Seminar Notes: Designing a Binder Around a Glutamate on a Flavin Reductase

Let me begin with one glutamate. It sits on a target helix whose exposed face is largely small and greasy, so any binder lying there has to cover valines and alanines while also dealing with a negative charge. The target is an NADPH-dependent FMN reductase from Actinomycetes, and the sequence shown may be only one domain of it. Enzymes of this kind use NADPH to reduce the flavin FMN. Every structure and every outcome here was computed, not measured, so experiments could disagree.

Target sequence: MGIRVGYIVGSLSVSSINRQLADHVIARAPQTVELAEIPICDLPLYNYDRDEAFPGEAVVFKQALESVDAVLFVTPEYNRSVPGALKNAIDWGSRPWGNNSFAGRTAAIIGTGLNGAGTAVAQSQLRSILVYLGVTVVGAPEVCIRWESDVLASGAIDDLVATFWTSFAAALEKGASDPVS

Starting binder, a 71-residue minibinder: SSKSRFVRFVEDLYLLLRLVKEAGEVSSPAGIAAFNELFRQPKNAPTDEDFDAAADAILDEWRERARRARQ

Predicted complex (target, then binder):
Amino acid sequence: MGIRVGYIVGSLSVSSINRQLADHVIARAPQTVELAEIPICDLPLYNYDRDEAFPGEAVVFKQALESVDAVLFVTPEYNRSVPGALKNAIDWGSRPWGNNSFAGRTAAIIGTGLNGAGTAVAQSQLRSILVYLGVTVVGAPEVCIRWESDVLASGAIDDLVATFWTSFAAALEKGASDPVS
Amino acid sequence: SSKSRFVRFVEDLYLLLRLVKEAGEVSSPAGIAAFNELFRQPKNAPTDEDFDAAADAILDEWRERARRARQ
């Protein structure tokens, strides 16, 4: 079995540019990596009062997270920050206290936005959140893409995507050789 | 057509959840509470060495719940 990666698209929009970026990037993954989407759109709003009685959507989300070696986050930037829907998913996955499904996994973060920051501020905040949750986050290369209408079709980011997969796969292979950490 | 066991496991989780929800078991406060209570027990994530067996056990629990919800 290859390295198992779950990817989470942080946008709920039907025409999401981050979903288009996700599709482009996963199509270019090395054959050693197996990818499954972990959807977040059906998660209810996190509420601490439900820690004793998790909704089924959150249970399934956590079971999917616990089946992966790593998570690939594909995030827009809303208001210079992590999108609400993505933060909500993280809140469910980290709870109940003592049962954090992110812990010990490796993550990478990519994103695209209409401005030149390419979701860099959201990515910086997400790294801080994930480090707190005990996740090893791949630091380089950063994949902060300014969205333009032909950015995918032109091949403009293909070298960056190849470099991204080389770095992420290397981090996953190192993590796989140390399963108890 | 030749999806890995991991990819099929994730897809089947979400399919079975949808079937349980469509049967109405999780559409009421009482049904939601009963559903969530059944899934409060920790389940180990599948490992490389025993992924197939662990995945099958998790899916069998969901299949049984889907069957009960249709009754």

That glutamate is the target's E57. Its helix also offers V59, V60, Q63, A64, E66 and S67, and beside it lie strand residues R4, V5, E34, L35 and A36. In the starting model, binder helix 1 ran across this surface, with F6 over the strands, L13 and Y14 near V60, and K21 in a salt bridge with E57. Helix 2 added F35 and F39, and helix 3 added D48, paired with R4. Each variant below was built on the working design of its moment.

1. The first swap was L17->Y, on binder helix 1. L17 lay against the target's G56, E57 and V60. The predicted affinity flag read up, a plain gain, and Y17 joined the working design. In the model, Y17 kept all three neighbors and added hydrogen bonds to E57, one of them to its backbone. The likely reason is that tyrosine has a polar hydroxyl that leucine lacks, though the whole pose also shifted.

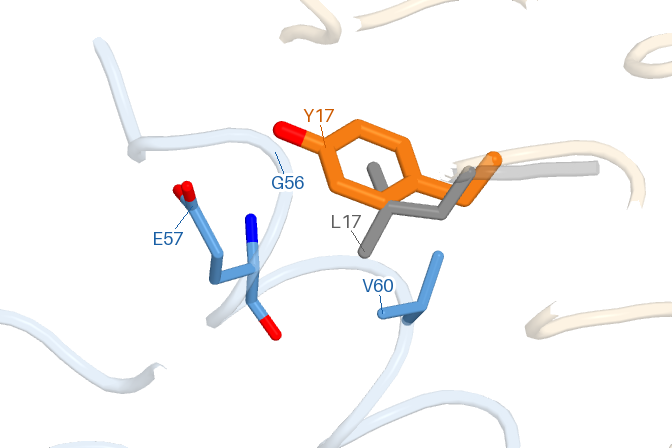
Close-up of L17->Y with the target's G56, E57 and V60; the old side chain is gray, the new one orange and the target's residues blue. Only one of the repeated predictions is pictured each time, with dashes for its possible hydrogen bonds; the text goes by what most predictions agree on, which may be fewer bonds.

2. Next came S27->D, in the loop after helix 1. S27 only grazed the target's F54 and G56. Applied to this binder, the swap was predicted to be detrimental to binding, by a plain margin, so S27 stayed. D27 kept just a faint brush with F54. An acid that finds no partner probably adds little, and the nearby F35 and N36 also lost contacts on the target helix.

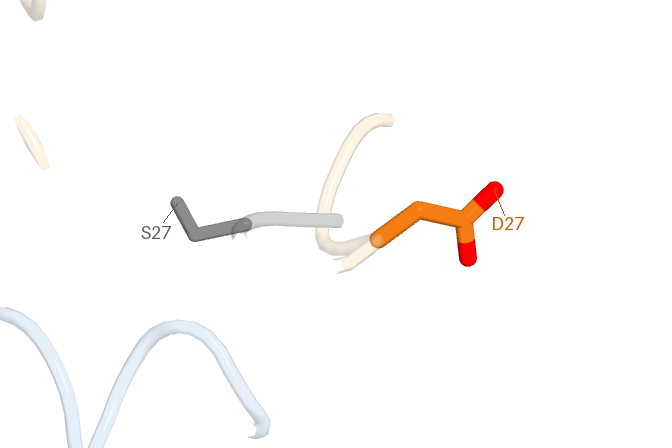
Close-up of S27->D, with the old binder laid onto the new pose; no target residue is close enough to be drawn.

3. The third variant carried D12->R, on helix 1. D12 had no steady contact with the target, so this swap reversed a charge away from the interface. With it introduced, binding was predicted to weaken by a large margin, and D12 stayed. The model no longer settled on a trustworthy placement. Contacts cannot explain that, since D12 had none to lose.

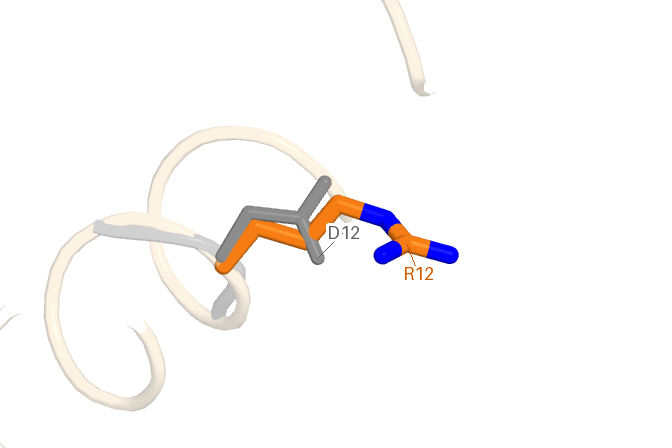
Close-up of D12->R; no target residue is close enough to be drawn.

4. Then three swaps together: F6->Y + F35->Y + R40->T. F6 filled a broad patch made by the target's R4, V5, E34, L35, A36, S67 and V68. F35, on helix 2, leaned on E66 and S67, while R40 came only loosely near A103. The prediction was a probable impairment, and a large one, so none was kept. The binder's placement became unreliable. The added hydroxyls may have sat badly among greasy neighbors, but this variant cannot say which swap did the harm.

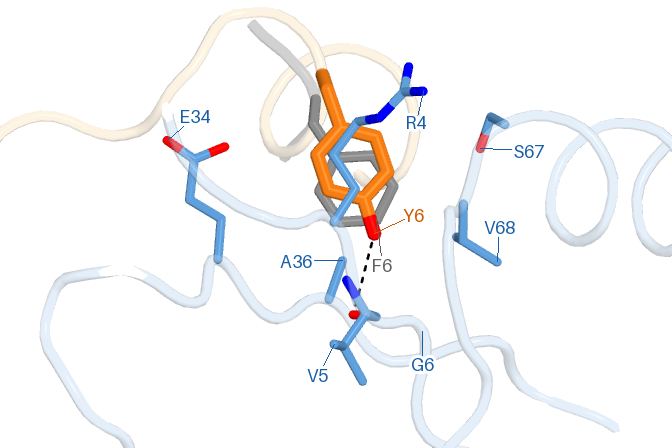
Close-up of F6->Y with the target's R4, V5, G6, E34, A36, S67 and V68.

5. D48->A was a single swap on helix 3. In the working design, the side chain of D48 rested against the target's M1 and hydrogen-bonded to its backbone. Adding the swap was predicted to make binding much weaker, and D48 stayed. No dependable pose came back. Alanine cannot make that side-chain hydrogen bond, which is the likeliest reason.

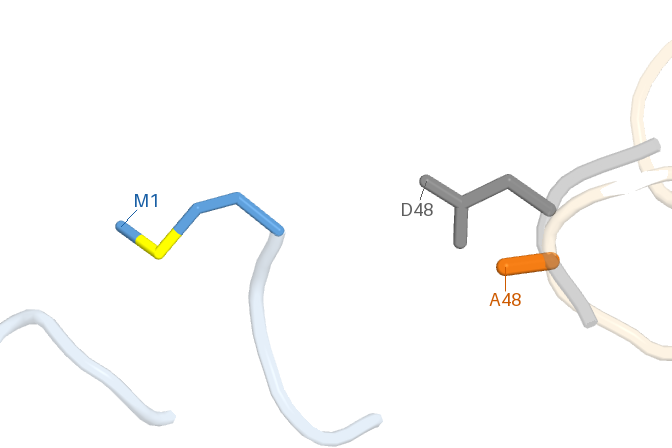
Close-up of D48->A with the target's M1.

6. V10->W was next, on helix 1. V10 sat against the target's A36, a small residue on a strand. Carrying W10, the binder was predicted to bind far worse than the working design, so V10 stayed. The modelled complex lost its footing. Tryptophan is much larger than valine, and there was probably no room for it here.

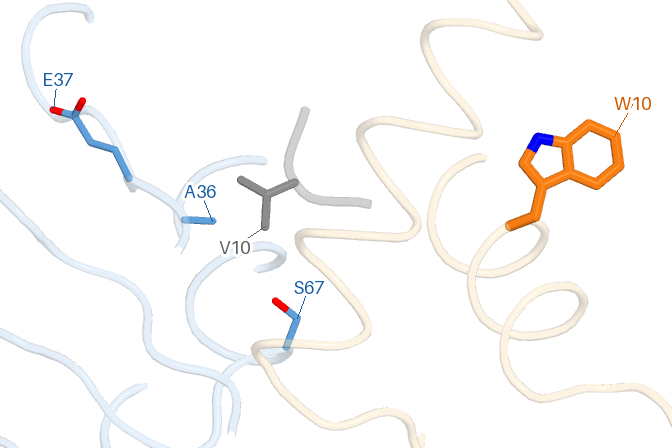
Close-up of V10->W, laid onto the earlier design's pose, with the target's A36, E37 and S67.

7. This variant combined D12->R + S27->D + F39->Y. D12 still touched nothing steadily, and S27 still grazed F54 and G56. F39, on helix 2, made only light contact with the target's R4, E66, S67 and R105. The predicted affinity flag read up, this time by a large margin, and all three swaps entered the working design. The pose shifted. D27 now formed a salt bridge with the target's R50 and a side-chain hydrogen bond to the backbone of G56, despite having the like-charged E57 close by. Y39 lay against Q63 and E66 and hydrogen-bonded to E66, while R12 still reached nothing. Y17 traded its hydrogen bond with E57 for one with D42. Opposite charges meeting at R50 probably helped, but the three swaps arrived together, and two of them had looked harmful alone in the earlier design.

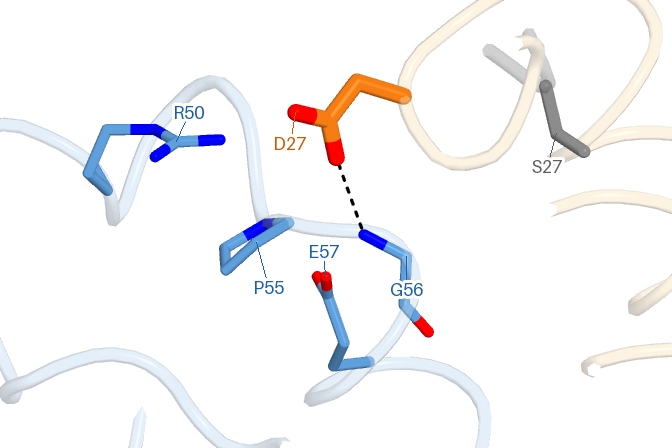
Close-up of S27->D, with the old binder laid onto the new pose, and the target's R50, P55, G56 and E57.

8. On that new base came S4->K + D27->W + F35->M. S4 touched and hydrogen-bonded to the target's E34. D27 held R50 and G56 as just described. F35 now covered G56, V59 and V60, and its backbone hydrogen-bonded to Q63. Applied to this binder, the trio was predicted to be strongly detrimental to binding, and all three were dropped. The pose could not be trusted. Tryptophan has no charge to offer R50, a plausible cause, though the swaps were not separated.

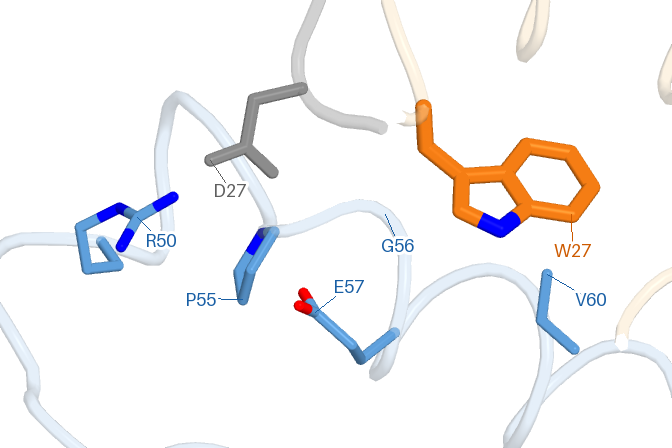
Close-up of D27->W, laid onto the earlier design's pose, with the target's R50, P55, G56, E57 and V60.

9. F35->Y was then tried alone. F35 had the same neighbors as before: G56, V59, V60 and, through its backbone, Q63. With the swap introduced, binding was predicted to stay about the same, and F35 was retained. Y35 reproduced every one of those contacts. The aromatic ring is common to both residues, and the extra hydroxyl seems to have neither found a partner nor got in the way.

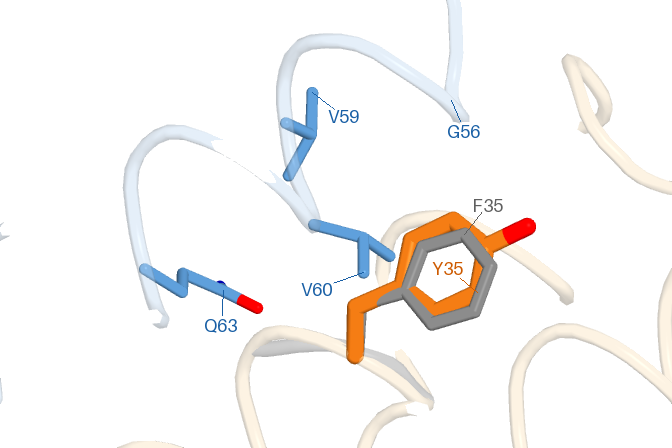
Close-up of F35->Y with the target's G56, V59, V60 and Q63.

10. Another trio followed: F6->A + D27->F + F35->S. F6 still covered the target's R4, V5, E34, A36, S67 and V68, D27 held R50 and G56, and F35 lay over G56, V59 and V60. The prediction was a probable impairment, again large, and nothing was carried forward. The model gave no reliable placement. Two large greasy side chains had shrunk and a charge had gone, so lost cover and lost pairing may both have contributed, in unknown shares.

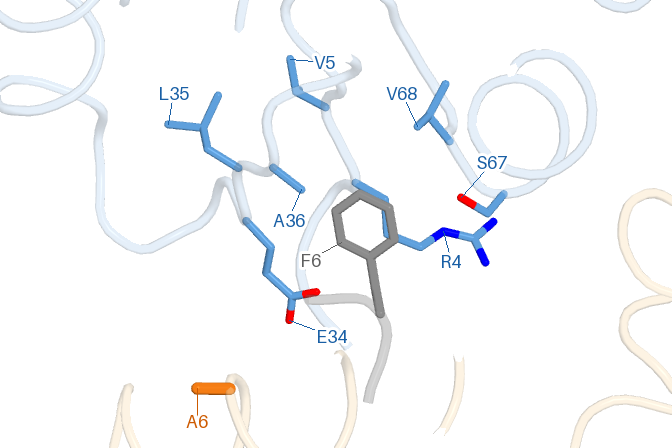
Close-up of F6->A, laid onto the earlier design's pose, with the target's R4, V5, E34, L35, A36, S67 and V68.

11. Next, F9->N + K21->S + Y39->Q. F9 rested on the target's S67, K21 formed a salt bridge with D42, and Y39 touched Q63 and E66, with a hydrogen bond to E66. Adding these swaps was predicted to make binding much weaker, and all were rejected. This time the pose held, so the losses can be read. N9 and S21 had no steady contact, Q39 kept only Q63, and S4 no longer leaned on E34. Serine cannot replace lysine's charge, but the blame remains shared.

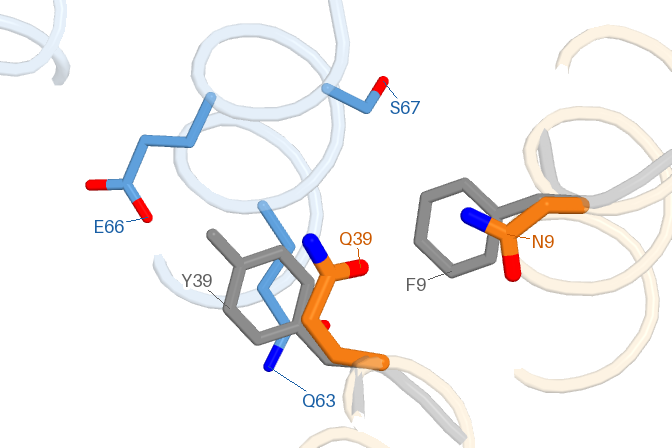
Close-up of Y39->Q and F9->N with the target's Q63, E66 and S67.

12. F35->L revisited helix 2. F35 was still spread over G56, V59 and V60, with its backbone bonded to Q63. Carrying L35, the binder was predicted to bind worse than the working design, by a plain margin, and F35 stayed. L35 kept V59 and the backbone bond but lost G56 and V60. The binder's V26 gained a backbone-to-backbone hydrogen bond with G56, which evidently did not compensate. Leucine is smaller and has no ring, so it probably covers less.

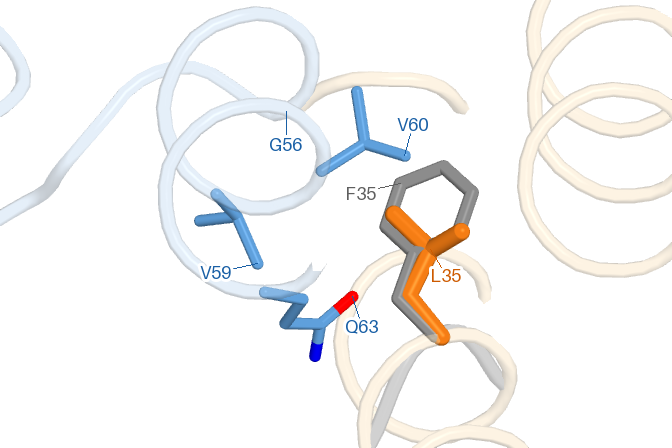
Close-up of F35->L with the target's G56, V59, V60 and Q63.

13. Y17->A returned to the first position. Y17 now hydrogen-bonded to the target's D42 and lay against D42, E57 and V60. The predicted affinity flag read flat, and Y17 was retained. A17 kept only V60, and K21 lost its salt bridge with D42. The contacts do not explain so small an effect; perhaps these polar links at the edge count for little in this pose.

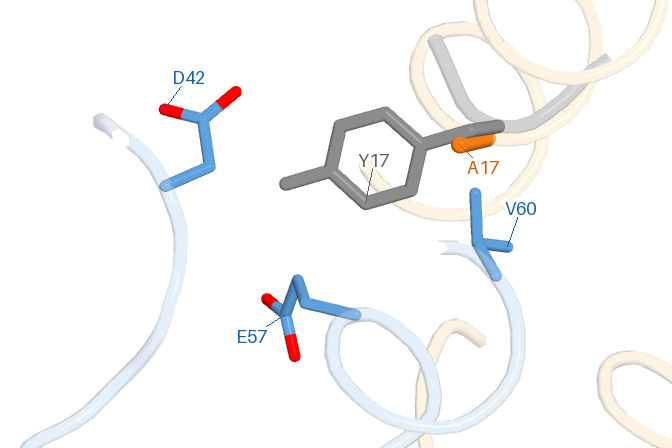
Close-up of Y17->A with the target's D42, E57 and V60.

14. D27->I tested the loop on its own. D27 had its salt bridge with R50 and its bond to the backbone of G56, with E57 nearby. Applied to this binder, the swap was predicted to be severely detrimental to binding, and D27 stayed. No dependable pose remained. Isoleucine can neither pair with an arginine's charge nor make a side-chain hydrogen bond, which is the likely reason.

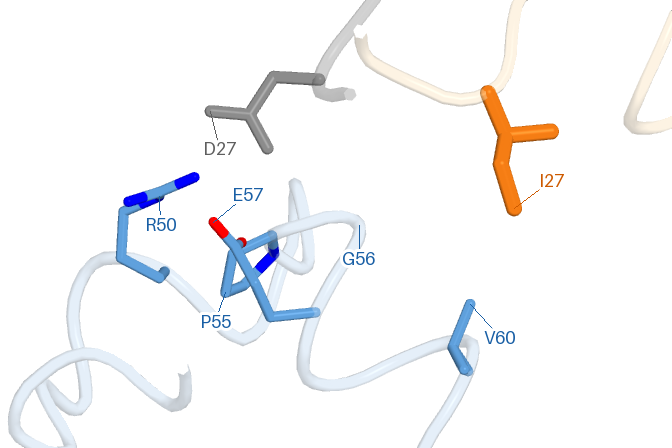
Close-up of D27->I, laid onto the earlier design's pose, with the target's R50, P55, G56, E57 and V60.

15. The last variant was V7->I, on helix 1. V7 only skimmed the target's E34 and L35. With the swap introduced, binding was predicted to stay about the same, so V7 was kept. I7 settled against E34 while S4 lost its own contact there. One slightly larger greasy residue for another probably changes little at this edge.

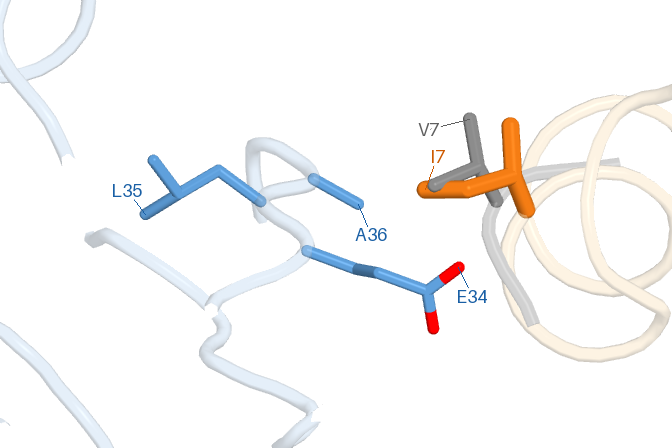
Close-up of V7->I with the target's E34, L35 and A36.

The overall best was therefore the variant from paragraph 7, carrying L17->Y + D12->R + S27->D + F39->Y relative to the start, and it was predicted to bind far better than the starting design.

Final design: SSKSRFVRFVERLYLLYRLVKEAGEVDSPAGIAAFNELYRQPKNAPTDEDFDAAADAILDEWRERARRARQ

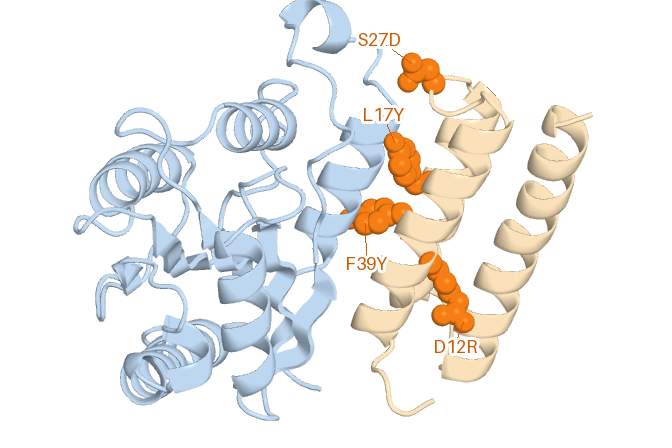
The whole final complex, target pale blue and binder pale orange, with the side chains that differ from the start as orange spheres.

What does this target want from a binder? The predictions favor a greasy helix 1, with F6 over the strand patch, F9 by S67, V10 by A36, and L13 and Y14 around V60 and A64. Of these, only V10 was tested alone, and it argued against bulk. F6 and F9 changed only in company, so their importance is likely but unproven.

At position 35, the predictions favor an aromatic ring over G56, V59 and V60: tyrosine matched phenylalanine, and leucine fell short. At position 27, they favor an acid facing R50, but only in the shifted pose, since the same acid looked harmful earlier. Greasy residues there are best avoided. Tyrosine at 39 gives E66 a hydrogen-bonding partner, though its share of the gain was never isolated.

D48 looked essential in an earlier pose, and although the final interface shows no clear contact for it, keeping it is the cautious choice. Position 12 gave opposite results in different company, so it supports no rule. Positions 7 and 17 look forgiving in the final pose, which makes them reasonable places to vary when something else must change.